# Side-chain replacements in a minibinder against embigin

The target is the Ig-like V-type domain of mouse embigin: PTFTSLPVREEMMAKYSNLSLKSCNISVTEKSNVSVEENVILEKPSHVELKCVYTATKDLNLMNVTWKKDDEPLETTGDFNTTKMGNTLTSQYRFIVFNSKQLGKYSCVFGEKELRGTFNIHVP

The starting design is a helical minibinder of 65 residues: LSALARRQAEWRRMARRLFARVRPDDPDAIMRVALRLHQEGERRGLSEAFLQRNLVRGTDRVAAR

Modelled complex:
Amino acid sequence: PTFTSLPVREEMMAKYSNLSLKSCNISVTEKSNVSVEENVILEKPSHVELKCVYTATKDLNLMNVTWKKDDEPLETTGDFNTTKMGNTLTSQYRFIVFNSKQLGKYSCVFGEKELRGTFNIHVP
Amino acid sequence: LSALARRQAEWRRMARRLFARVRPDDPDAIMRVALRLHQEGERRGLSEAFLQRNLVRGTDRVAAR
């Protein structure tokens, strides 16, 4: 990551005048049994909205989702929203990238089967 | 004892003060305040989870005014 490789104070001030929202969406289907991965490139500090949609072959009565950063559990309070509608579970994690510390691999992990959506967040 | 809780409360009071001065239709100013508050929170030893939760919610609330 190179967010911090430039004169940080001056570049960060200029970049903040153009801060943007980055919305990213991954769909994972139980039937396909395939994890999905995307690269997300940020050119400046941004609000980031990561959304995973999971579709099961039958009822979701015991399905859960956990979010991880670099394979470590994220704190589950506050910044995410998970809803169920029929056979579909939608989970969203919102955060702000201020500097390189918030870059990395973010994953939504569904149940015990290691099916997941992964967002690799980095700079150009 | 609640030294951590005191630091969190002080930071939240600063956040309310700084966000109160920002127009809801000025996203650049909202994010400048958010950056300043994030830097202040790090300096005060507040966790990233605490800062993210409060800043995502705080910026949403300002924009919704």

The site centers on a target strand, R94 to V97, and the loop residue F98 just beyond it. Binder helices 2 and 3 cover this patch: A34, L35, H38 and L55 surround target F98, Q52 and V56 lie along the strand, and M31 reaches target L19, H47 and I96. At the polar rim, binder E42 and D60 form salt bridges with target K101 and R94, respectively.

All structures and effects on binding described here are predicted by computation, not measured by experiment. Each step modifies the best design so far and is compared with it. Replacements always refer to the binder.

## A34→L and R53→K

A34→L with R53→K is predicted to destabilize the complex greatly. The leucine in helix 2 touches target I96 as well as F98, but the binder shifts and its M31 loses target H47 and I96. In helix 3, lysine gives up arginine's hydrogen bond to target T77, and binder D60 ends up near the like-charged target D79. The starting design stays.

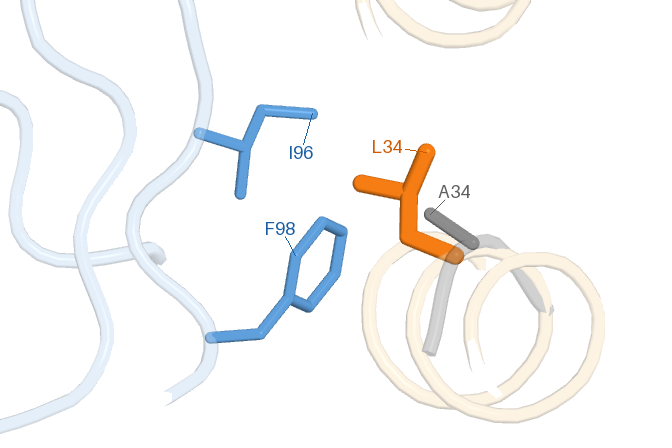
A34→L beside target I96 and F98, with the old binder overlaid on the new pose (old side chain gray, new orange, target residues blue). Throughout, dashed lines are the polar contacts of just the one model drawn; the discussion ignores those that don't recur across predictions.

## A15→M, V22→A, V33→L and N54→E

With A15→M, V22→A, V33→L and N54→E, computed binding is essentially unchanged. These positions, spread over the three helices and a loop, make no stable target contact before or after, which probably explains the tolerance. Binder A49 loses its contact with target E75, and the replacements are not kept.

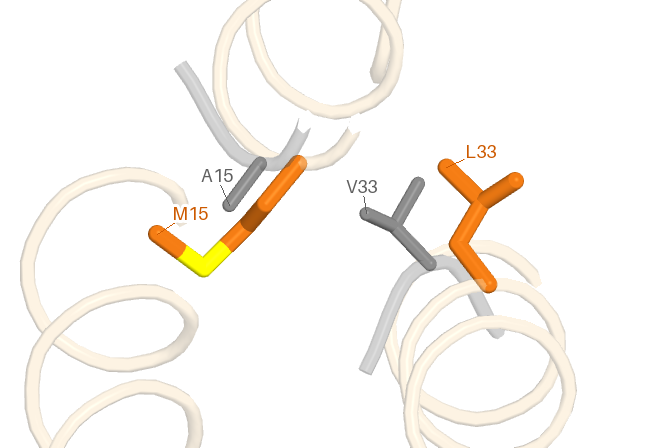
A15→M and V33→L, with no target residue near enough to draw.

## E42→R, E48→F, R53→M and R57→Q

The combination of E42→R, E48→F, R53→M and R57→Q ranks far worse. No reliable binding mode emerges, so any explanation is an inference from the old contacts. Arginine at 42 would face target K101 with a like charge, while phenylalanine and methionine cannot reproduce the side-chain hydrogen bonds to target Q102 and T77.

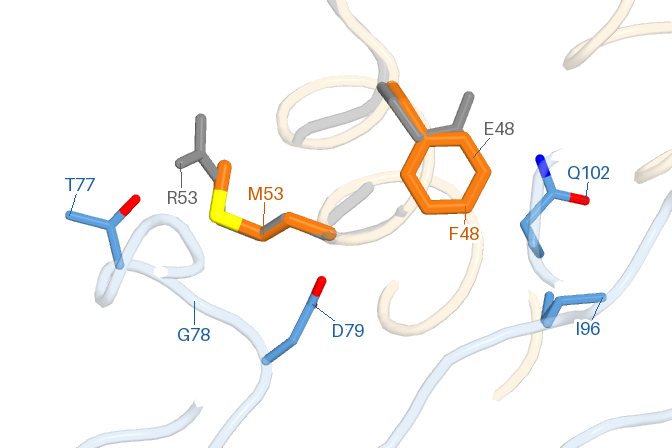
E48→F and R53→M on the earlier pose, near target T77, G78, D79 and Q102.

## R32→F, H38→Y, E42→D and E48→Y

Computed binding goes down sharply with R32→F, H38→Y, E42→D and E48→Y, and the binder's placement becomes uncertain. R32 only grazed target M13, so the other positions seem likelier causes. Tyrosine needs more room than histidine beside target F98, and aspartate keeps the charge but may fall short of target K101.

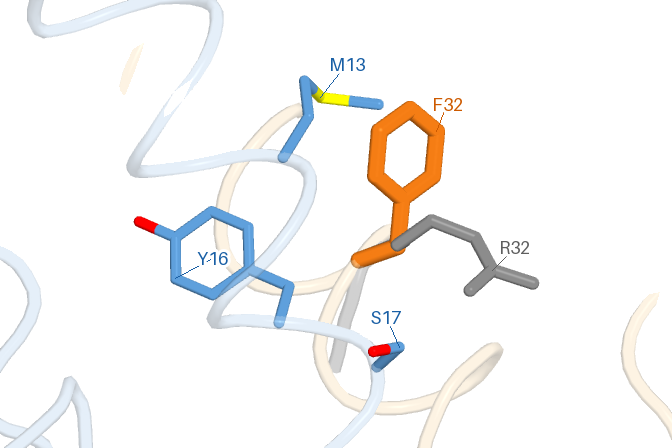
R32→F on the earlier pose, near target M13, Y16 and S17.

## D28→L, M31→W, A34→F and Q52→W

The calculation strongly disfavors D28→L, M31→W, A34→F and Q52→W together, finding no dependable fit. D28 was peripheral, but the others bring large rings into the center of the interface at once. Tryptophan at 52 also removes the amide that hydrogen-bonded to the backbone of target I96. Their separate effects are unknown.

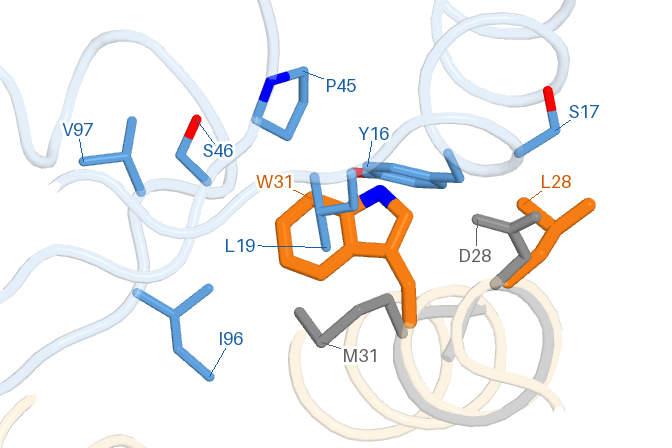
M31→W and D28→L on the earlier pose, near target Y16, L19, P45 and I96.

## M31→Q and L55→K

M31→Q with L55→K ranks much worse and leaves the complex poorly defined. M31 lay against target L19, H47 and I96, and L55 in helix 3 against target F98. An amide and a charged amine are costly to bury on such a largely nonpolar surface, a plausible reason for the loss.

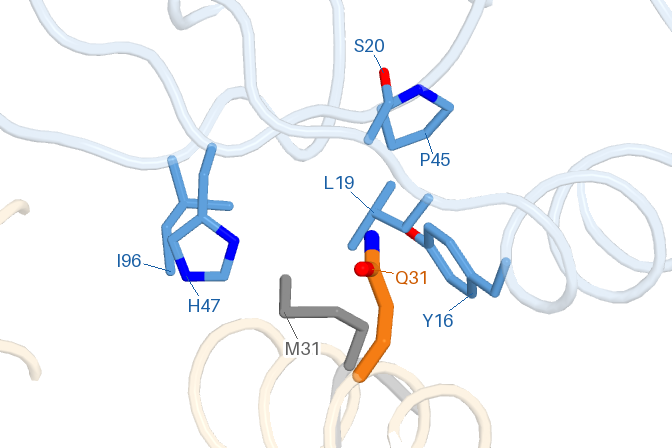
M31→Q on the earlier pose, near target L19, H47 and I96.

## M31→W and R53→K

Pairing M31→W with R53→K is predicted to destabilize the complex severely. A rigid ring replaces the flexible methionine on target I96, and a shorter base replaces the arginine bonded to target T77. Both keep the broad chemistry of their positions, and without a trustworthy structure the result remains unexplained.

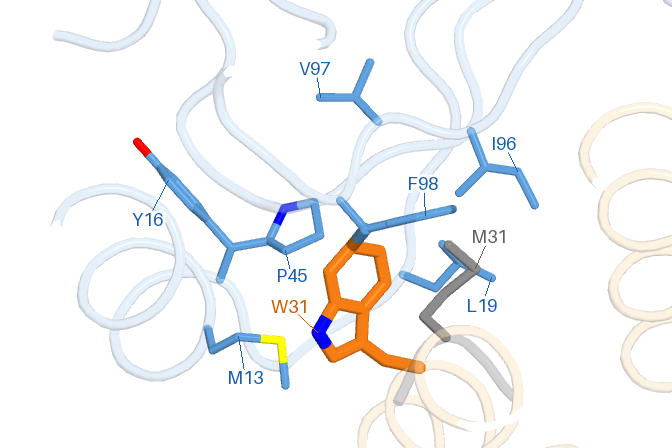
M31→W with target L19, P45, I96 and F98.

## L35→G and H38→F

For L35→G and H38→F, computed binding drops steeply and no clear arrangement is found. Both original residues covered target F98 from helix 2. Glycine removes part of that cover and tends to weaken a helix, which could mask any benefit from the more hydrophobic ring at 38.

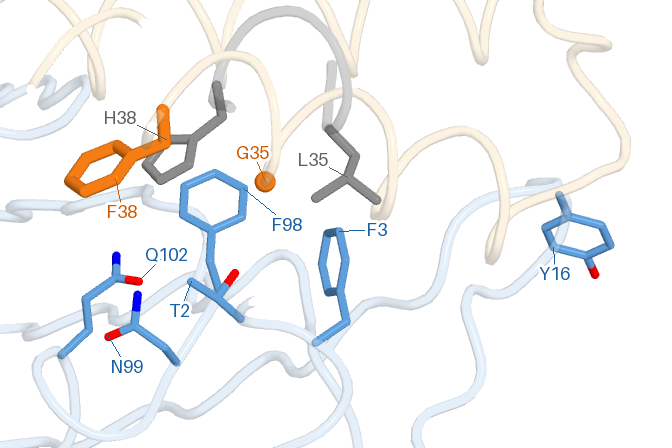
H38→F and L35→G with target F98, N99 and Q102.

## L35→G, E48→Q, V56→I and R57→M

L35→G, E48→Q, V56→I and R57→M are heavily disfavored by the calculation, which cannot place the binder reliably. Glycine again strips a side chain from target F98, and methionine cannot donate arginine's hydrogen bond to the backbone of target G78. The milder replacements at 48 and 56 cannot be judged in this company.

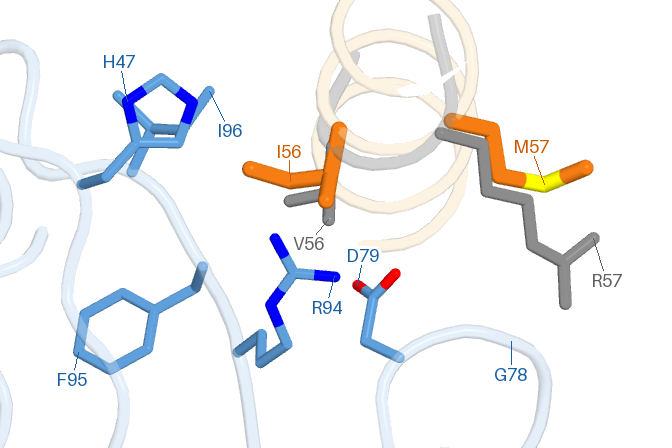
V56→I and R57→M on the earlier pose, near target G78, R94, F95 and I96.

## A34→Y, L35→E, H38→F and A49→K

The variant with A34→Y, L35→E, H38→F and A49→K ranks far worse, with no convincing docked structure. The helix 2 replacements rebuild the surface facing target F98, putting a carboxylate between bulky rings, which may be poorly tolerated. Lysine at 49 could in principle pair with target E75, but does not rescue the set.

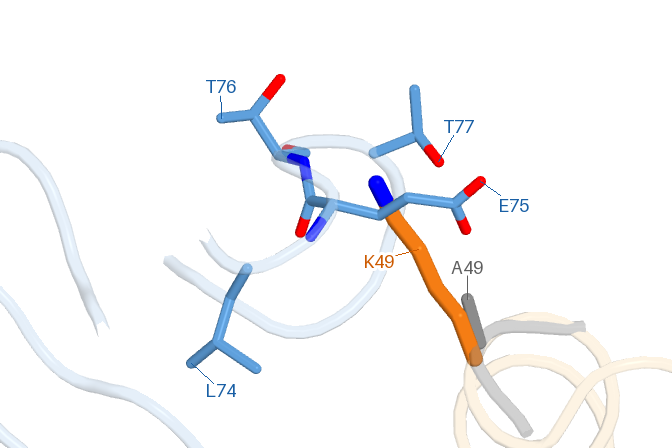
A49→K on the earlier pose, near target E75, T76 and T77.

## L55→G and D60→E

L55→G and D60→E send computed binding far down, and the binding mode is unresolved. Glutamate retains the charge that paired with target R94, though with a longer reach. Glycine looks the more disruptive replacement, since it uncovers target F98 and may loosen helix 3.

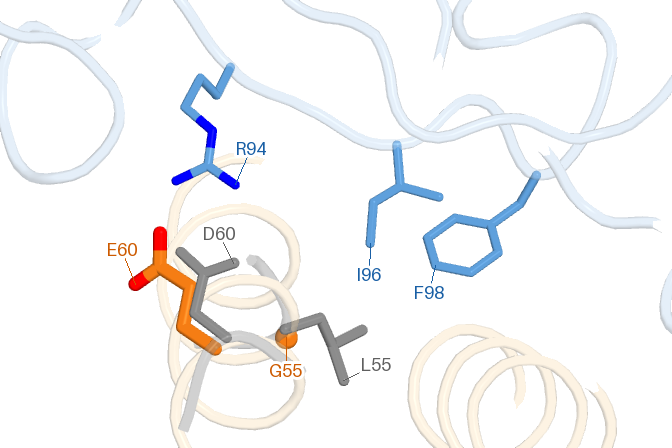
D60→E and L55→G on the earlier pose, near target R94, I96 and F98.

## E48→R, A49→S, Q52→N and T59→L

Together, E48→R, A49→S, Q52→N and T59→L are predicted to destabilize the complex markedly. No well-defined interface survives this reworking of helix 3. Asparagine may be too short to reach the backbone of target I96, leucine lacks the hydroxyl that bonded to target H47, and arginine reverses the charge beside target Q102.

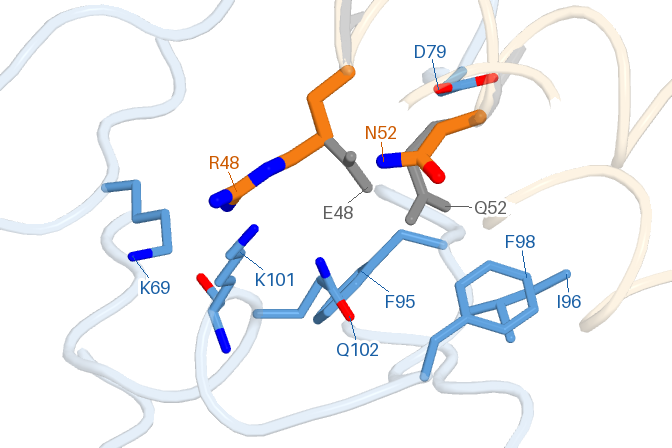
Q52→N and E48→R on the earlier pose, near target F95, I96, K101 and Q102.

## A34→L and H38→Q

A34→L with H38→Q ranks much worse. Glutamine still rests on target F98, but position 34 trades F98 for target L19 and I96 as the binder moves. Binder M31 gains target P45 and loses H47 and I96. Those same losses accompanied the earlier A34→L, suggesting that leucine displaces the neighboring methionine.

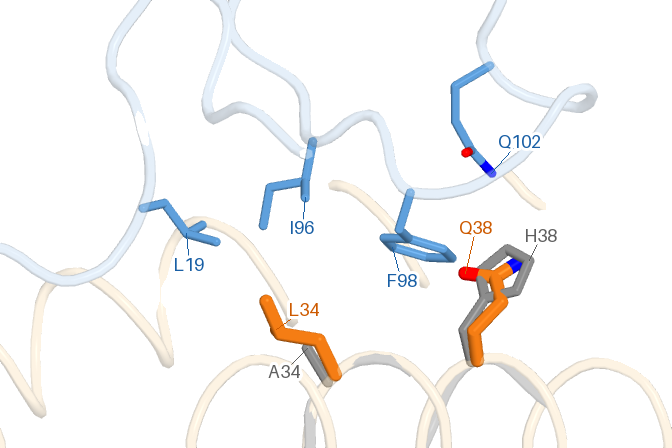
H38→Q and A34→L near target L19, I96 and F98, with the old binder overlaid on the new pose.

## L35→I, Q52→W, R57→N and T59→Y

Computed binding falls a long way with L35→I, Q52→W, R57→N and T59→Y, and the docking is uncertain. Large rings replace the compact polar residues that bonded to target I96 and H47, so crowding and lost hydrogen bonds are both plausible. Asparagine at 57 may also fail to reach target G78.

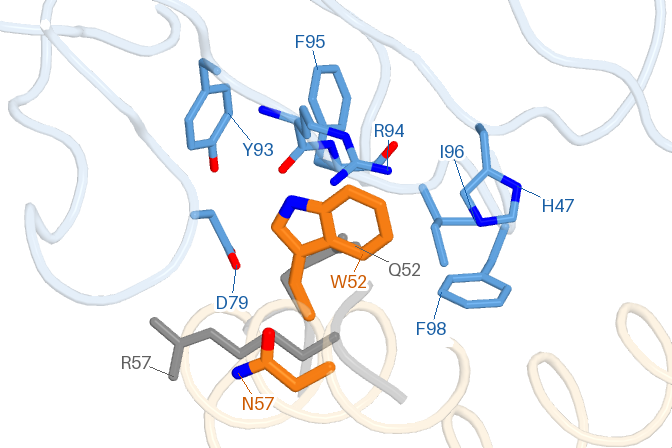
Q52→W and R57→N on the earlier pose, near target D79, F95 and I96.

## R32→K, H38→N, E42→D and R57→N

R32→K, H38→N, E42→D and R57→N are strongly disfavored as a group, yielding no credible complex. Every replacement is smaller than the original. The binder may therefore offer less cover to target F98 and struggle to reach target K101 and G78, even though the side chains remain polar.

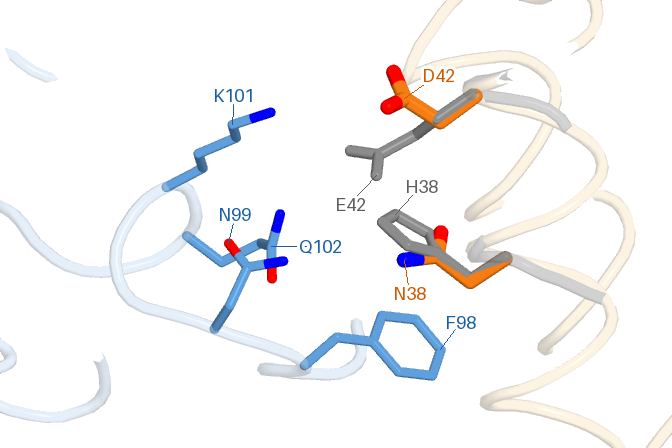
H38→N and E42→D on the earlier pose, near target F98, K101 and Q102.

## L35→M and A49→S

L35→M with A49→S is predicted to stabilize the complex. In helix 2, the longer, flexible methionine keeps target F98 and also reaches P45. In helix 3, serine stays against target E75 and adds a hydrogen bond to it. Each extends an existing contact, and either or both could account for the gain. Both are carried forward in the new best design so far.

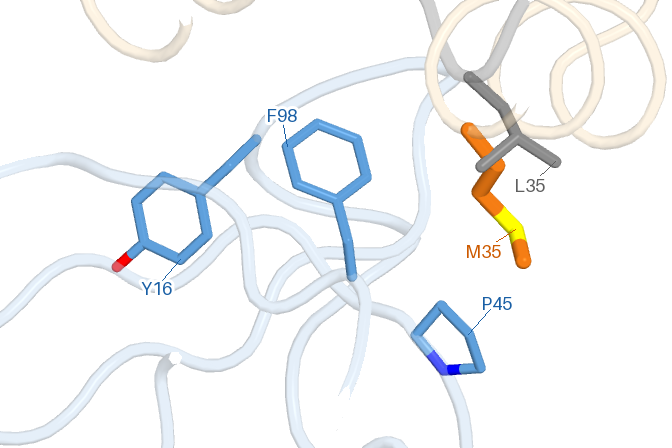
L35→M with target Y16, P45 and F98.

## P24→M, M31→F, E42→R and E48→S

Adding P24→M, M31→F, E42→R and E48→S ranks far worse and gives no reliable structure. Loop residue P24 had no lasting target contact, while M31 now lay on target S46 and I96. Arginine again replaces the acidic partner of target K101, and serine may not reach target Q102, but neither effect is isolated.

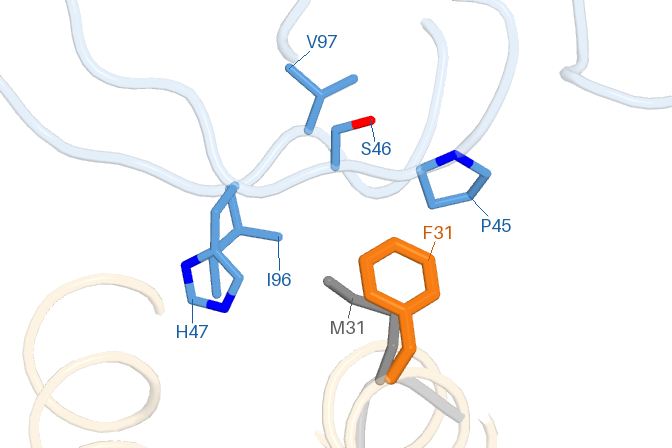
M31→F on the earlier pose, near target P45, S46, H47 and I96.

## M31→W and A34→L

With M31→W and A34→L, computed binding goes down substantially. The binder shifts, and tryptophan lies on target M13, P45 and F98 instead of methionine's partners S46 and I96. Leucine gains target I96, but binder M35 loses target P45 and binder T59 loses its hydrogen bond to target H47. The added bulk appears to cost established contacts here, and the pair is dropped.

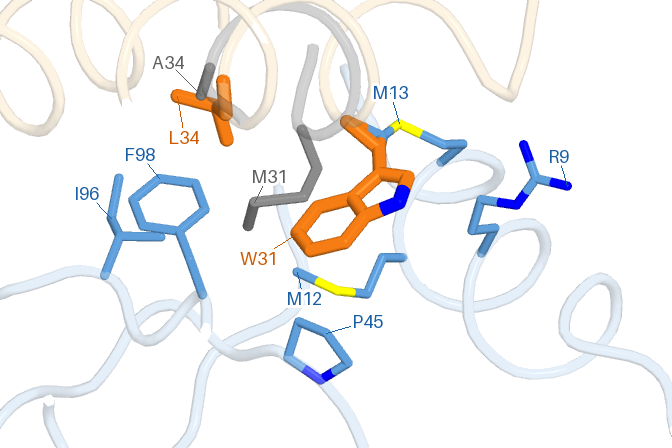
M31→W and A34→L near target M13, P45, I96 and F98, with the old binder overlaid on the new pose.

## M31→W, A34→L, R53→K and A63→V

The set M31→W, A34→L, R53→K and A63→V is favored by the calculation, and all four are kept. Tryptophan now fills the space among target L19, P45, S46, H47, I96 and F98 and hydrogen-bonds to the L19 backbone. Leucine stays on target F98. Lysine, replacing an arginine that by now only brushed target T77, lies against G78 and bonds to D79 through the backbone.

Near the end of helix 3, A63 hardly reached target N18. Valine instead nestles against the target helix at M12, K15 and Y16, with a backbone hydrogen bond to K15. Binder T59 and D60 also engage this helix, although T59 loses its hydrogen bond to target H47.

Only R53→K and A63→V distinguish this variant from the previous one, so together they reverse its outcome. The new helix contacts may hold the binder where tryptophan fits, but valine is never tested alone.

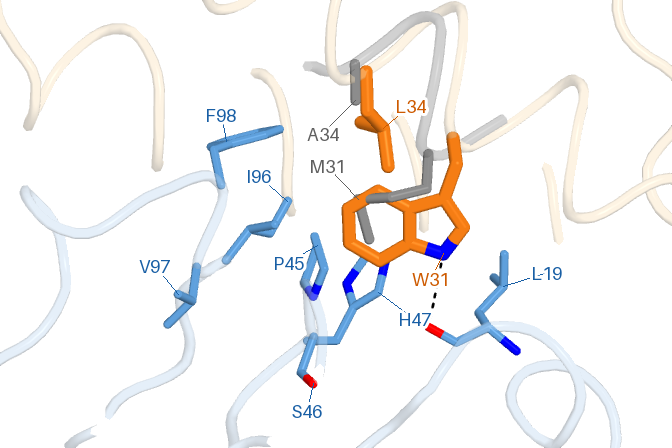
M31→W and A34→L with target L19, P45, S46, H47, I96 and F98.

## The resulting design

The best design overall carries M31→W, A34→L, L35→M, A49→S, R53→K and A63→V. It ranks better than the start and has a confidently predicted interface: LSALARRQAEWRRMARRLFARVRPDDPDAIWRVLMRLHQEGERRGLSESFLQKNLVRGTDRVVAR

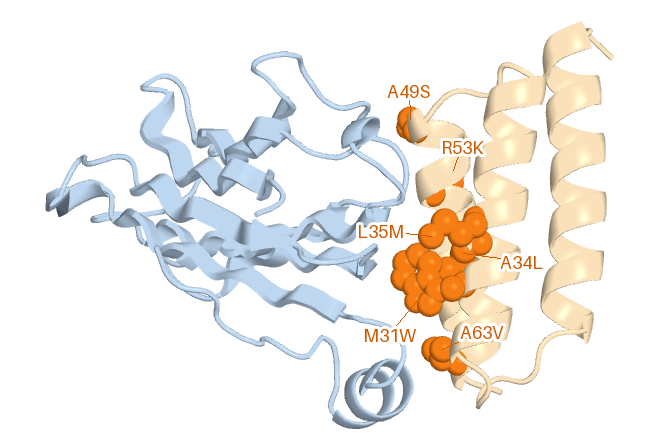
The whole final complex, with the target pale blue, the binder pale orange and side chains that differ from the start as orange spheres.

## What embigin wants from a binder

The predictions favor a largely nonpolar center. Binder L34, H38 and L55 enclose target F98, M35 covers target P45, and V56 lies on the target strand from R94 to I96. Tryptophan at 31 and leucine at 34 are favored only in the design that also has M35, S49, K53 and V63, where the small hydrophobic side chain at 63 meets the target helix.

Around this center, the favored designs keep polar side chains of suitable reach: glutamine at 52 for the backbone of target I96, glutamate at 42 and 48 for target K101 and Q102, and aspartate at 60 for target R94. A small hydroxyl at 49 suits target E75 and T77.

The calculations disfavor combinations that put glycine or a charge at 35 or 55, reverse or shorten the rim acids, or crowd position 52 with a ring. These warnings come from grouped replacements and do not establish the cost of any one. Bulk at 31 and 34 needs particular care, because its predicted value depends on the rest of the interface.